# Shaping an antibody against a Sporomusa LexA family protein

The target is a LexA family protein from Sporomusa, possibly a single domain: MSKLSEIFTYLCEYPHSYSPSIREIGKAVGFHSSSTVHAYLQRLENQGFIKRQPGCPRCISVIRHK

The starting binder is an antibody Fv, numbered sequentially along each chain: VH: EVHLQQSGPELVKPGASVKMSCKTSGYNFTFFAMHWMKQSHGKSLEWIGGIDLAKDEITYNQKFKVRATLTVGRSSSTAYMDLRSLTSEDSAVYYCVRSAYYTGNALAVWGAGTTVTVSS VL: DIVLTQSPGSLTVSLGQRATISCRASESLIDKGKSYMHWYQQKPGQSPKLLIYRATRLLFGIPARFNGSGSGTDFALTINPVEADDVATYFCQQAKKKPYTFGGGTKLEIK

Computed backbone of the complex, before any changes:
Amino acid sequence: MSKLSEIFTYLCEYPHSYSPSIREIGKAVGFHSSSTVHAYLQRLENQGFIKRQPGCPRCISVIRHK
Amino acid sequence: EVHLQQSGPELVKPGASVKMSCKTSGYNFTFFAMHWMKQSHGKSLEWIGGIDLAKDEITYNQKFKVRATLTVGRSSSTAYMDLRSLTSEDSAVYYCVRSAYYTGNALAVWGAGTTVTVSS
Amino acid sequence: DIVLTQSPGSLTVSLGQRATISCRASESLIDKGKSYMHWYQQKPGQSPKLLIYRATRLLFGIPARFNGSGSGTDFALTINPVEADDVATYFCQQAKKKPYTFGGGTKLEIK
């Protein structure tokens, strides 16, 4: 199971109407730094699985379609 | 990437003990639970037990509790399983497996397995 | 211990057809509104691979032709359409209570 898969799964299963913070994501998937989390989120966004709003740390949306 | 590297195959005689290892990389070892599974050739899997490193808890399947000991080396990020008093019925592939709470404790990351053969 | 009963034990289908694998638990796998049941694929000589978690949630990167359904005690894994790469043994597994237990497996073959 890849780190992309772990982060995406955590985002999908987050139990709140808002998204998890960068810190929460890093802790949940076992990263040591927030810059690593940012890199994976960028990859997920580039691939069309999420979208983010700049300047809004809890505004990660999972793109649910096919 | 998350990797679980298991120790090599073991050929042992009945009555012996074996200690196998599972070296982890790519994640914070102390945030997750580590489980051990047995799979005899051509059969299903049996859960031997697990260590929840975040909660510092060890749980065994009662079936294996007398003969199996689960330990960890925190500084080496390595999990260990010691099996004692082996019989031919212990010949199997043994897996270390990491779970994650946010999947409902699904067994998402598997080692390649350690083959144990008990021969007379 | 929670017993998981899979059916059939083996299944042979043609390419492009639908395959359905059943798993029944001896007691409800629901805890706090969620089913703690998971599906795995295992090819010969390989470790099991997680396909579906919590009965219905398709793991990231797994093809959409895999579908999990059911809740409580009765569950199904559906593969539609079946492809050559799907030749494997499939297991259901519960994580509601320890010891964690597995179904006996279903071997999928293509004729």

The site covers the target's N-terminal M1 and S2, a helix from K3 to E13, a patch from K27 to G30, and L44 and F49. All structures and binding effects here are computed, not measured. Each step is made on, and compared with, the best design so far.

## Step 1

Does the variant with heavy-chain F31W, Y101I and Y102D plus light-chain L59I lose affinity?

Result: Yes, predicted affinity falls, and no reliable pose emerges. Heavy-chain Y102 had hydrogen-bonded to target E6 and rested against T9 and Y10. Aspartate could lose that packing and repel E6, though any of the swaps may contribute.

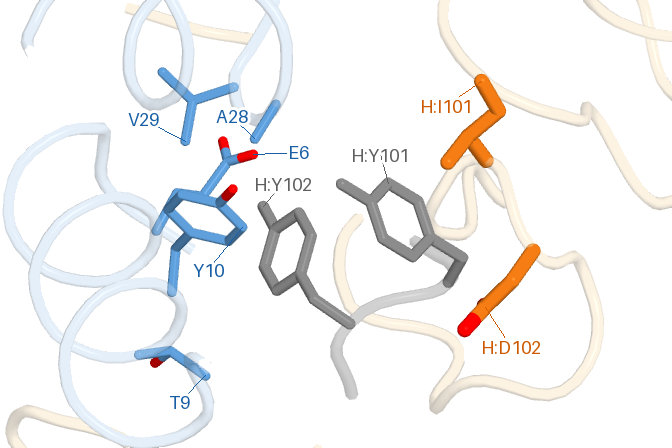
Heavy-chain Y102D and Y101I on the earlier pose near target E6, T9 and Y10, with old side chains gray, new ones orange and target residues blue. In every panel, a dashed line is a polar contact in that particular model; a bond that most other predictions lack is treated as absent in the text.

## Step 2

Would light-chain Y53N and L59Y help or hurt the interaction?

Result: Hurt, the prediction says, and the placement becomes uncertain. Light-chain Y53 lay against target T9 and E13, hydrogen-bonding to the latter; asparagine may be too short for this. Tyrosine also adds bulk where light-chain L59 touched target M1.

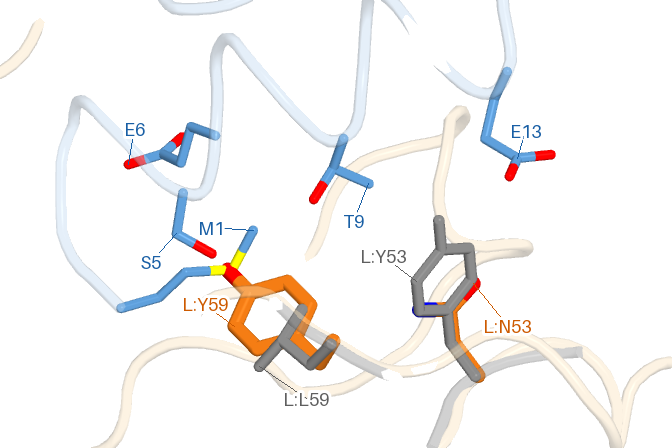
Light-chain L59Y and Y53N on the earlier pose, near target M1, T9 and E13.

## Step 3

Might heavy-chain T30N, F31N, A54K and A100D be expected to weaken binding?

Result: No; binding should be similar, and the swaps are not kept. Heavy-chain F31 covered target K27 and G30, whereas asparagine only grazes K27, suggesting the ring is dispensable. Heavy-chain D100 sits near the like-charged target E6, while positions 30 and 54 make no lasting contact.

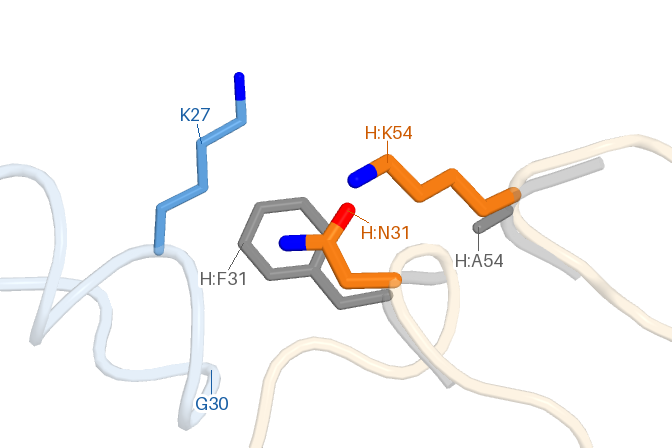
Heavy-chain F31N and A54K, with target K27 and G30.

## Step 4

Do heavy-chain F32K and A108K plus light-chain L59W cost affinity?

Result: Yes, affinity is predicted to drop, with no dependable pose. Heavy-chain F32 had leaned on target V29 and G30. The other two swaps enlarge residues touching target M1, so crowding is plausible.

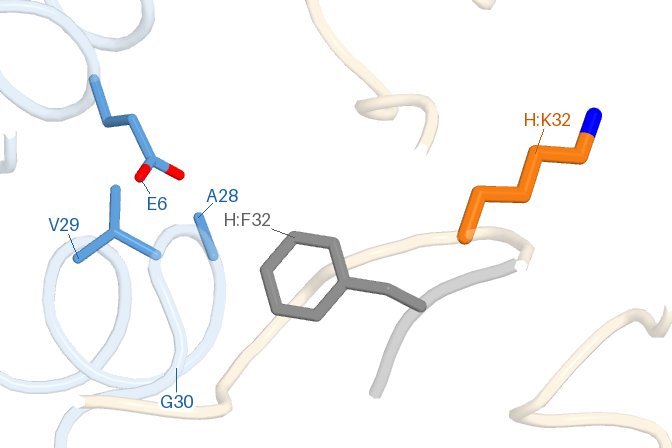
Heavy-chain F32K on the earlier pose, near target E6, V29 and G30.

## Step 5

Would heavy-chain F32R and Y102W plus light-chain R54K help or hurt?

Result: Help, as modelled, and all three carry forward. Heavy-chain R32 trades phenylalanine's packing for a salt bridge to target E6, while heavy-chain R98 loses its own. Heavy-chain W102 hydrogen-bonds to target T9 instead of E6, and its larger ring spreads beyond T9 and Y10 to E6, E13, A28 and V29. Light-chain K54 retains the bridge to target E13. Broader packing and the new charge pair may share the credit.

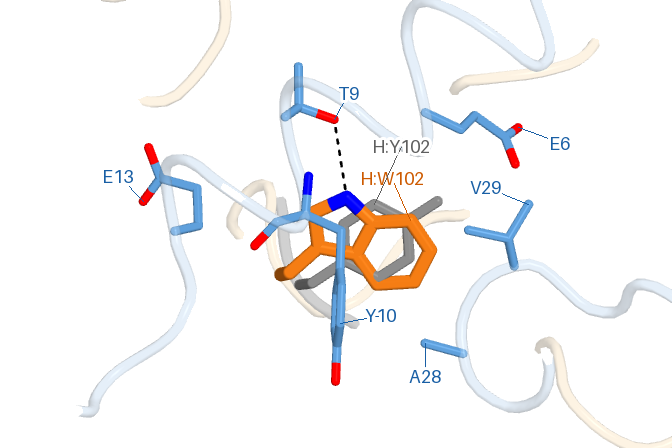
Heavy-chain Y102W among target E6, T9, Y10, E13, A28 and V29.

## Step 6

Might the heavy-chain Y27W and R32D variant be expected to bind more poorly?

Result: Yes, poorer binding is expected. Aspartate replaces the salt bridge to target E6 with a likely repulsion, although heavy-chain R98 regains its bridge. Heavy-chain Y27 had hydrogen-bonded to E6 and packed against it, V29 and G30; tryptophan only brushes the target.

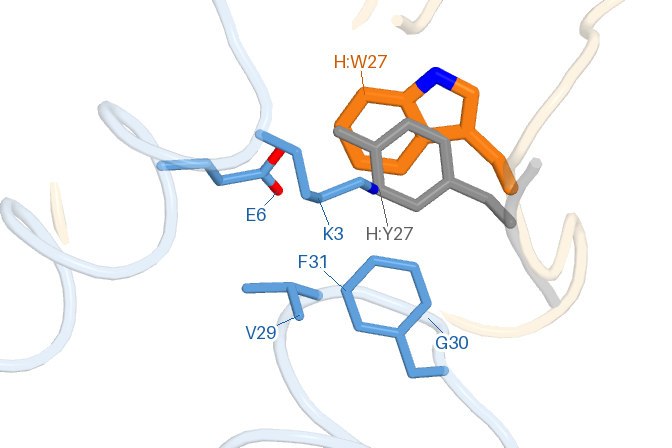
Heavy-chain Y27W near target K3, E6, V29 and G30.

## Step 7

Does the heavy-chain F31G and A108I variant lose affinity?

Result: Yes, a loss is predicted, and the pose is unresolved. Glycine removes the side chain that met target K27 and may loosen the loop. Heavy-chain A108 sat against target M1 with a backbone hydrogen bond, an approach that branched isoleucine could obstruct.

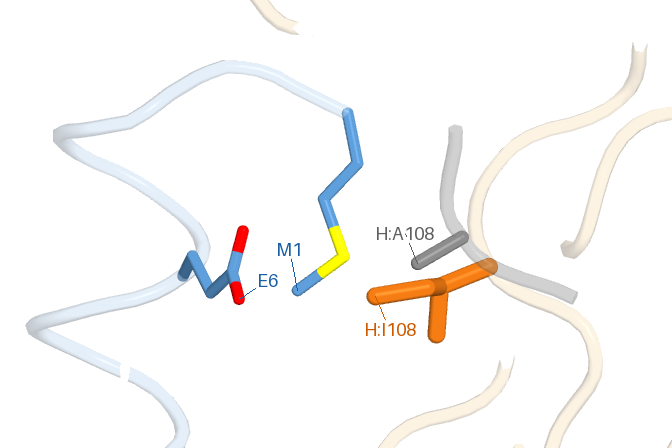
Heavy-chain A108I beside target M1 and E6.

## Step 8

Would heavy-chain G26D, N28T, A33P and A108D help or hurt?

Result: Help, by prediction, and all four are kept. Heavy-chain D26 turns a backbone hydrogen bond with target K3 into a salt bridge, despite lying near E6. Heavy-chain T28 settles against target V29, giving up asparagine's contacts with G30 and H32. Heavy-chain D108 touches target M1 without the former backbone bond, and P33 makes no stable contact.

Elsewhere, heavy-chain R32 gains a hydrogen bond to the target's A28 backbone and R98 bridges to E6 again, while W102 loses its T9 bond and V29 contact. Better charge pairing plausibly outweighs the losses.

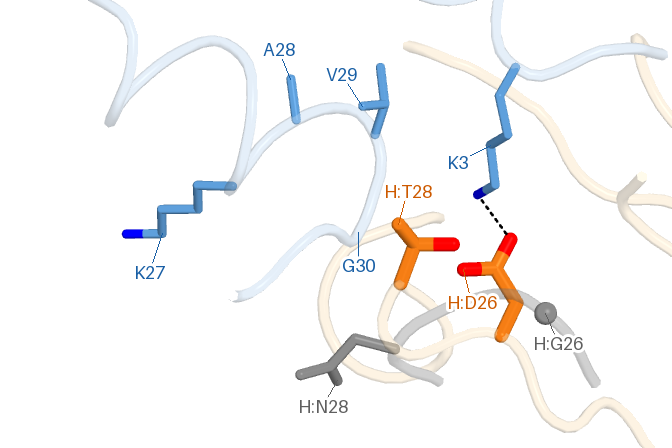
Heavy-chain N28T and G26D near target K3, V29 and G30, with the old binder laid onto the new pose.

## Step 9

Might heavy-chain R32Y and W102G plus light-chain K54R be expected to weaken binding?

Result: Yes, far poorer binding is expected, and no convincing pose is found. Tyrosine cannot replace arginine's salt bridge to target E6, and glycine removes the ring covering T9, Y10, E13 and A28. The light-chain swap restores an arginine that originally paired with target E13, making it the least likely cause.

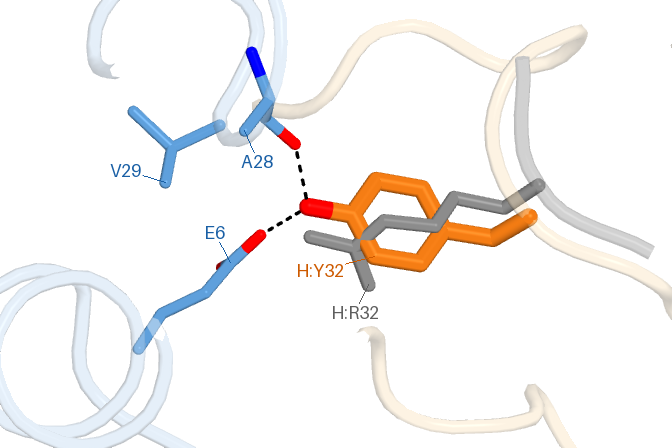
Heavy-chain R32Y near target E6, A28 and V29.

## Step 10

Does the heavy-chain Y101R and D108G variant lose affinity?

Result: No, predicted affinity is preserved, though neither swap is adopted. Heavy-chain Y101 only skimmed target Y10, and arginine finds no steady partner. Glycine exchanges packing on target M1 for a backbone hydrogen bond, suggesting position 108 needs no charge.

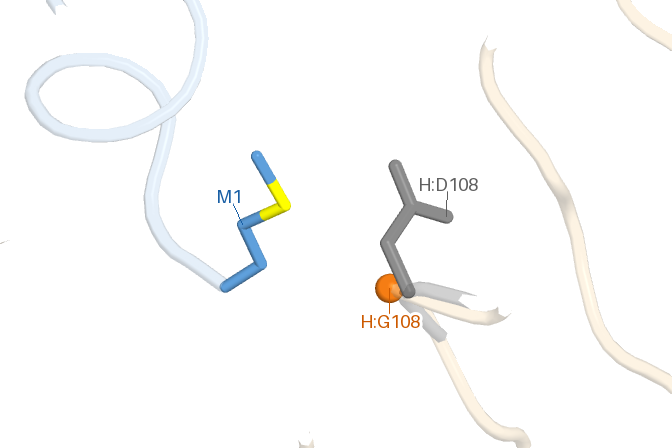
Heavy-chain D108G beside target M1.

## Step 11

Would heavy-chain W102L and light-chain R57Y help or hurt?

Result: Hurt, and by a large predicted margin. Leucine keeps tryptophan's contacts with target Y10 and E13 but loses T9 and A28. Tyrosine gives up light-chain R57's salt bridge and scarcely reaches target E13. Heavy-chain Y101 now packs against target Y10 and A28, apparently without making up the difference.

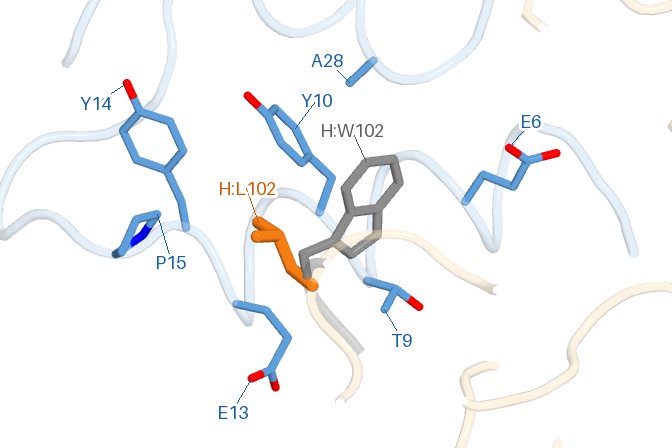
Heavy-chain W102L near target T9, Y10, E13 and A28.

## Step 12

Might the heavy-chain Y27A and F31N variant be expected to bind more poorly?

Result: No; it should bind better, and both swaps stay. Alanine keeps tyrosine's contact with target G30 but drops H32. Asparagine replaces ring packing on target K27 with a hydrogen bond to its backbone. Smaller residues may suit this patch, although F31N brought no net gain alongside the other swaps of step 3.

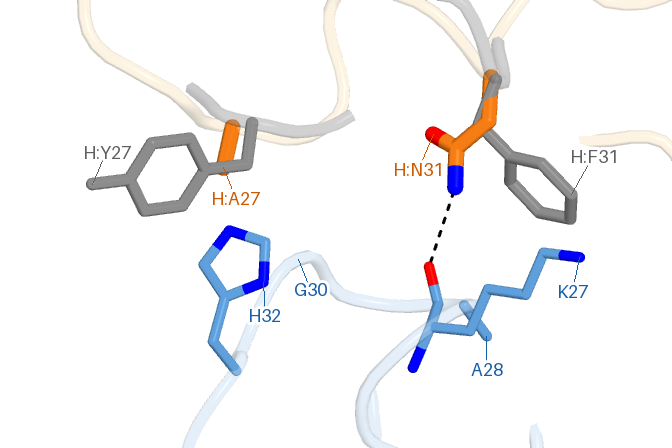
Heavy-chain Y27A and F31N near target K27, G30 and H32.

## Step 13

Do heavy-chain T28H, R98H and D108M plus light-chain Y53N cost affinity?

Result: Yes, predicted affinity falls sharply, and the pose is in doubt. Mostly uncharged histidine is a poor substitute for heavy-chain R98's salt bridge to target E6. Light-chain Y53's hold on target T9 and E13 is at risk again, and larger residues replace those touching V29 and M1. No single cause is isolated.

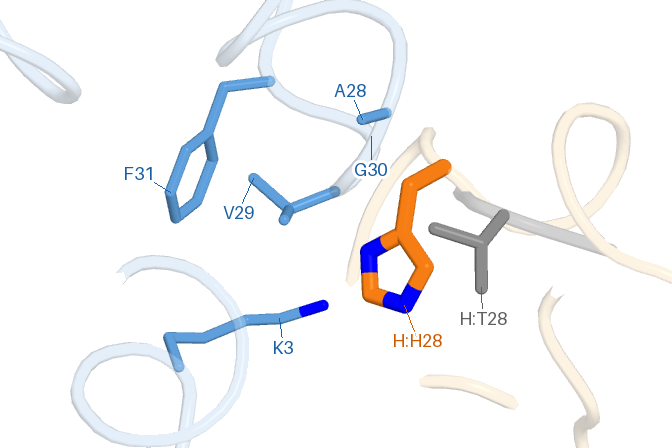
Heavy-chain T28H near target K3, V29 and G30.

## Step 14

Would heavy-chain A54R and light-chain Y100F help or hurt?

Result: Neither, really, in the prediction, so they are left behind. Neither position holds a steady contact with the target before or after.

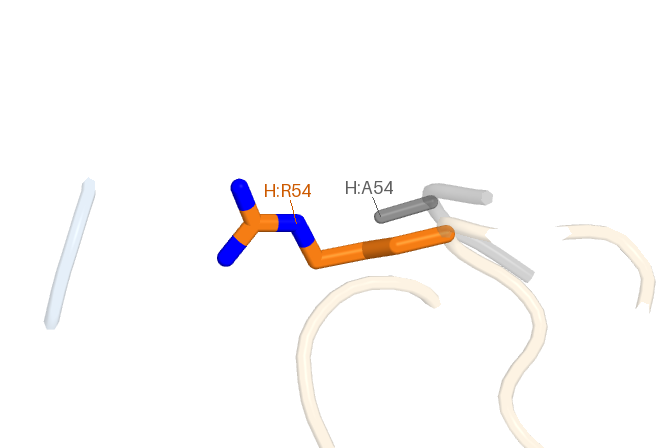
Heavy-chain A54R, with no target residue close enough to draw.

## Step 15

Might the heavy-chain T30N and A54R variant be expected to bind more poorly?

Result: No; it should bind better, and both swaps are kept. The contacts do not explain why: neither position engages the target before or after, and heavy-chain N31 loses its hydrogen bond to target K27.

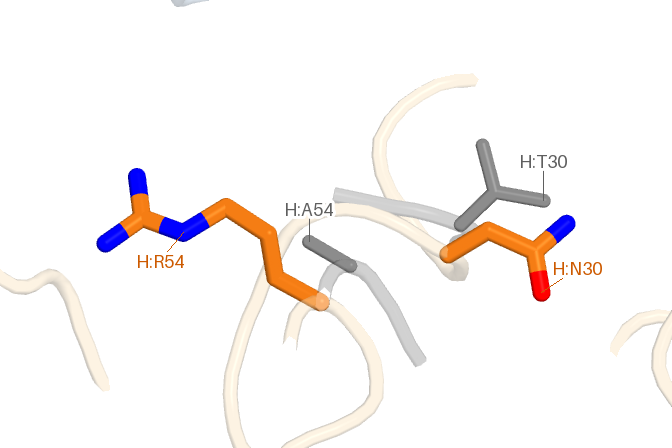
Heavy-chain T30N and A54R, with no target residue close enough to draw.

## What the target wants

The best design combines steps 5, 8, 12 and 15. It has a confidently modelled interface and is predicted to bind far better than the start.

Its sequence is: VH: EVHLQQSGPELVKPGASVKMSCKTSDATFNNRPMHWMKQSHGKSLEWIGGIDLRKDEITYNQKFKVRATLTVGRSSSTAYMDLRSLTSEDSAVYYCVRSAYWTGNALDVWGAGTTVTVSS VL: DIVLTQSPGSLTVSLGQRATISCRASESLIDKGKSYMHWYQQKPGQSPKLLIYKATRLLFGIPARFNGSGSGTDFALTINPVEADDVATYFCQQAKKKPYTFGGGTKLEIK

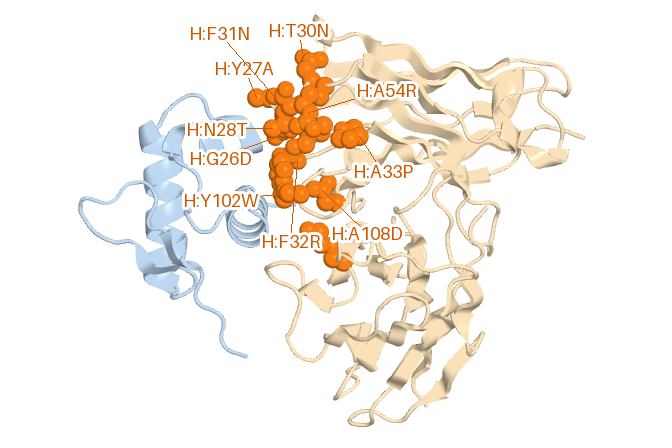
The final complex, with the target pale blue, the binder pale orange and side chains that differ from the start as orange spheres.

The predictions favor matching the charges along the target's first helix: arginines at heavy-chain 32 and 98 for E6, positive residues at light-chain 54 and 57 for E13, and aspartate at heavy-chain 26 for K3. They also favor broad aromatic packing, with heavy-chain W102 across target T9, Y10, E13 and A28, and light-chain Y53 against T9 and E13. Light-chain F60, never varied, covers target L4, S5, F8, L44 and F49.

Compact residues appear to suit heavy-chain 27 and 28, facing target G30 and V29, and heavy-chain 108, facing M1. The predictions argue against bulk near M1, aspartate at heavy-chain 32 or 102, shrinking heavy-chain 102 or light-chain 53, and removing the positive partners of target E6 and E13. Because every step combines swaps, these individual preferences remain inferences.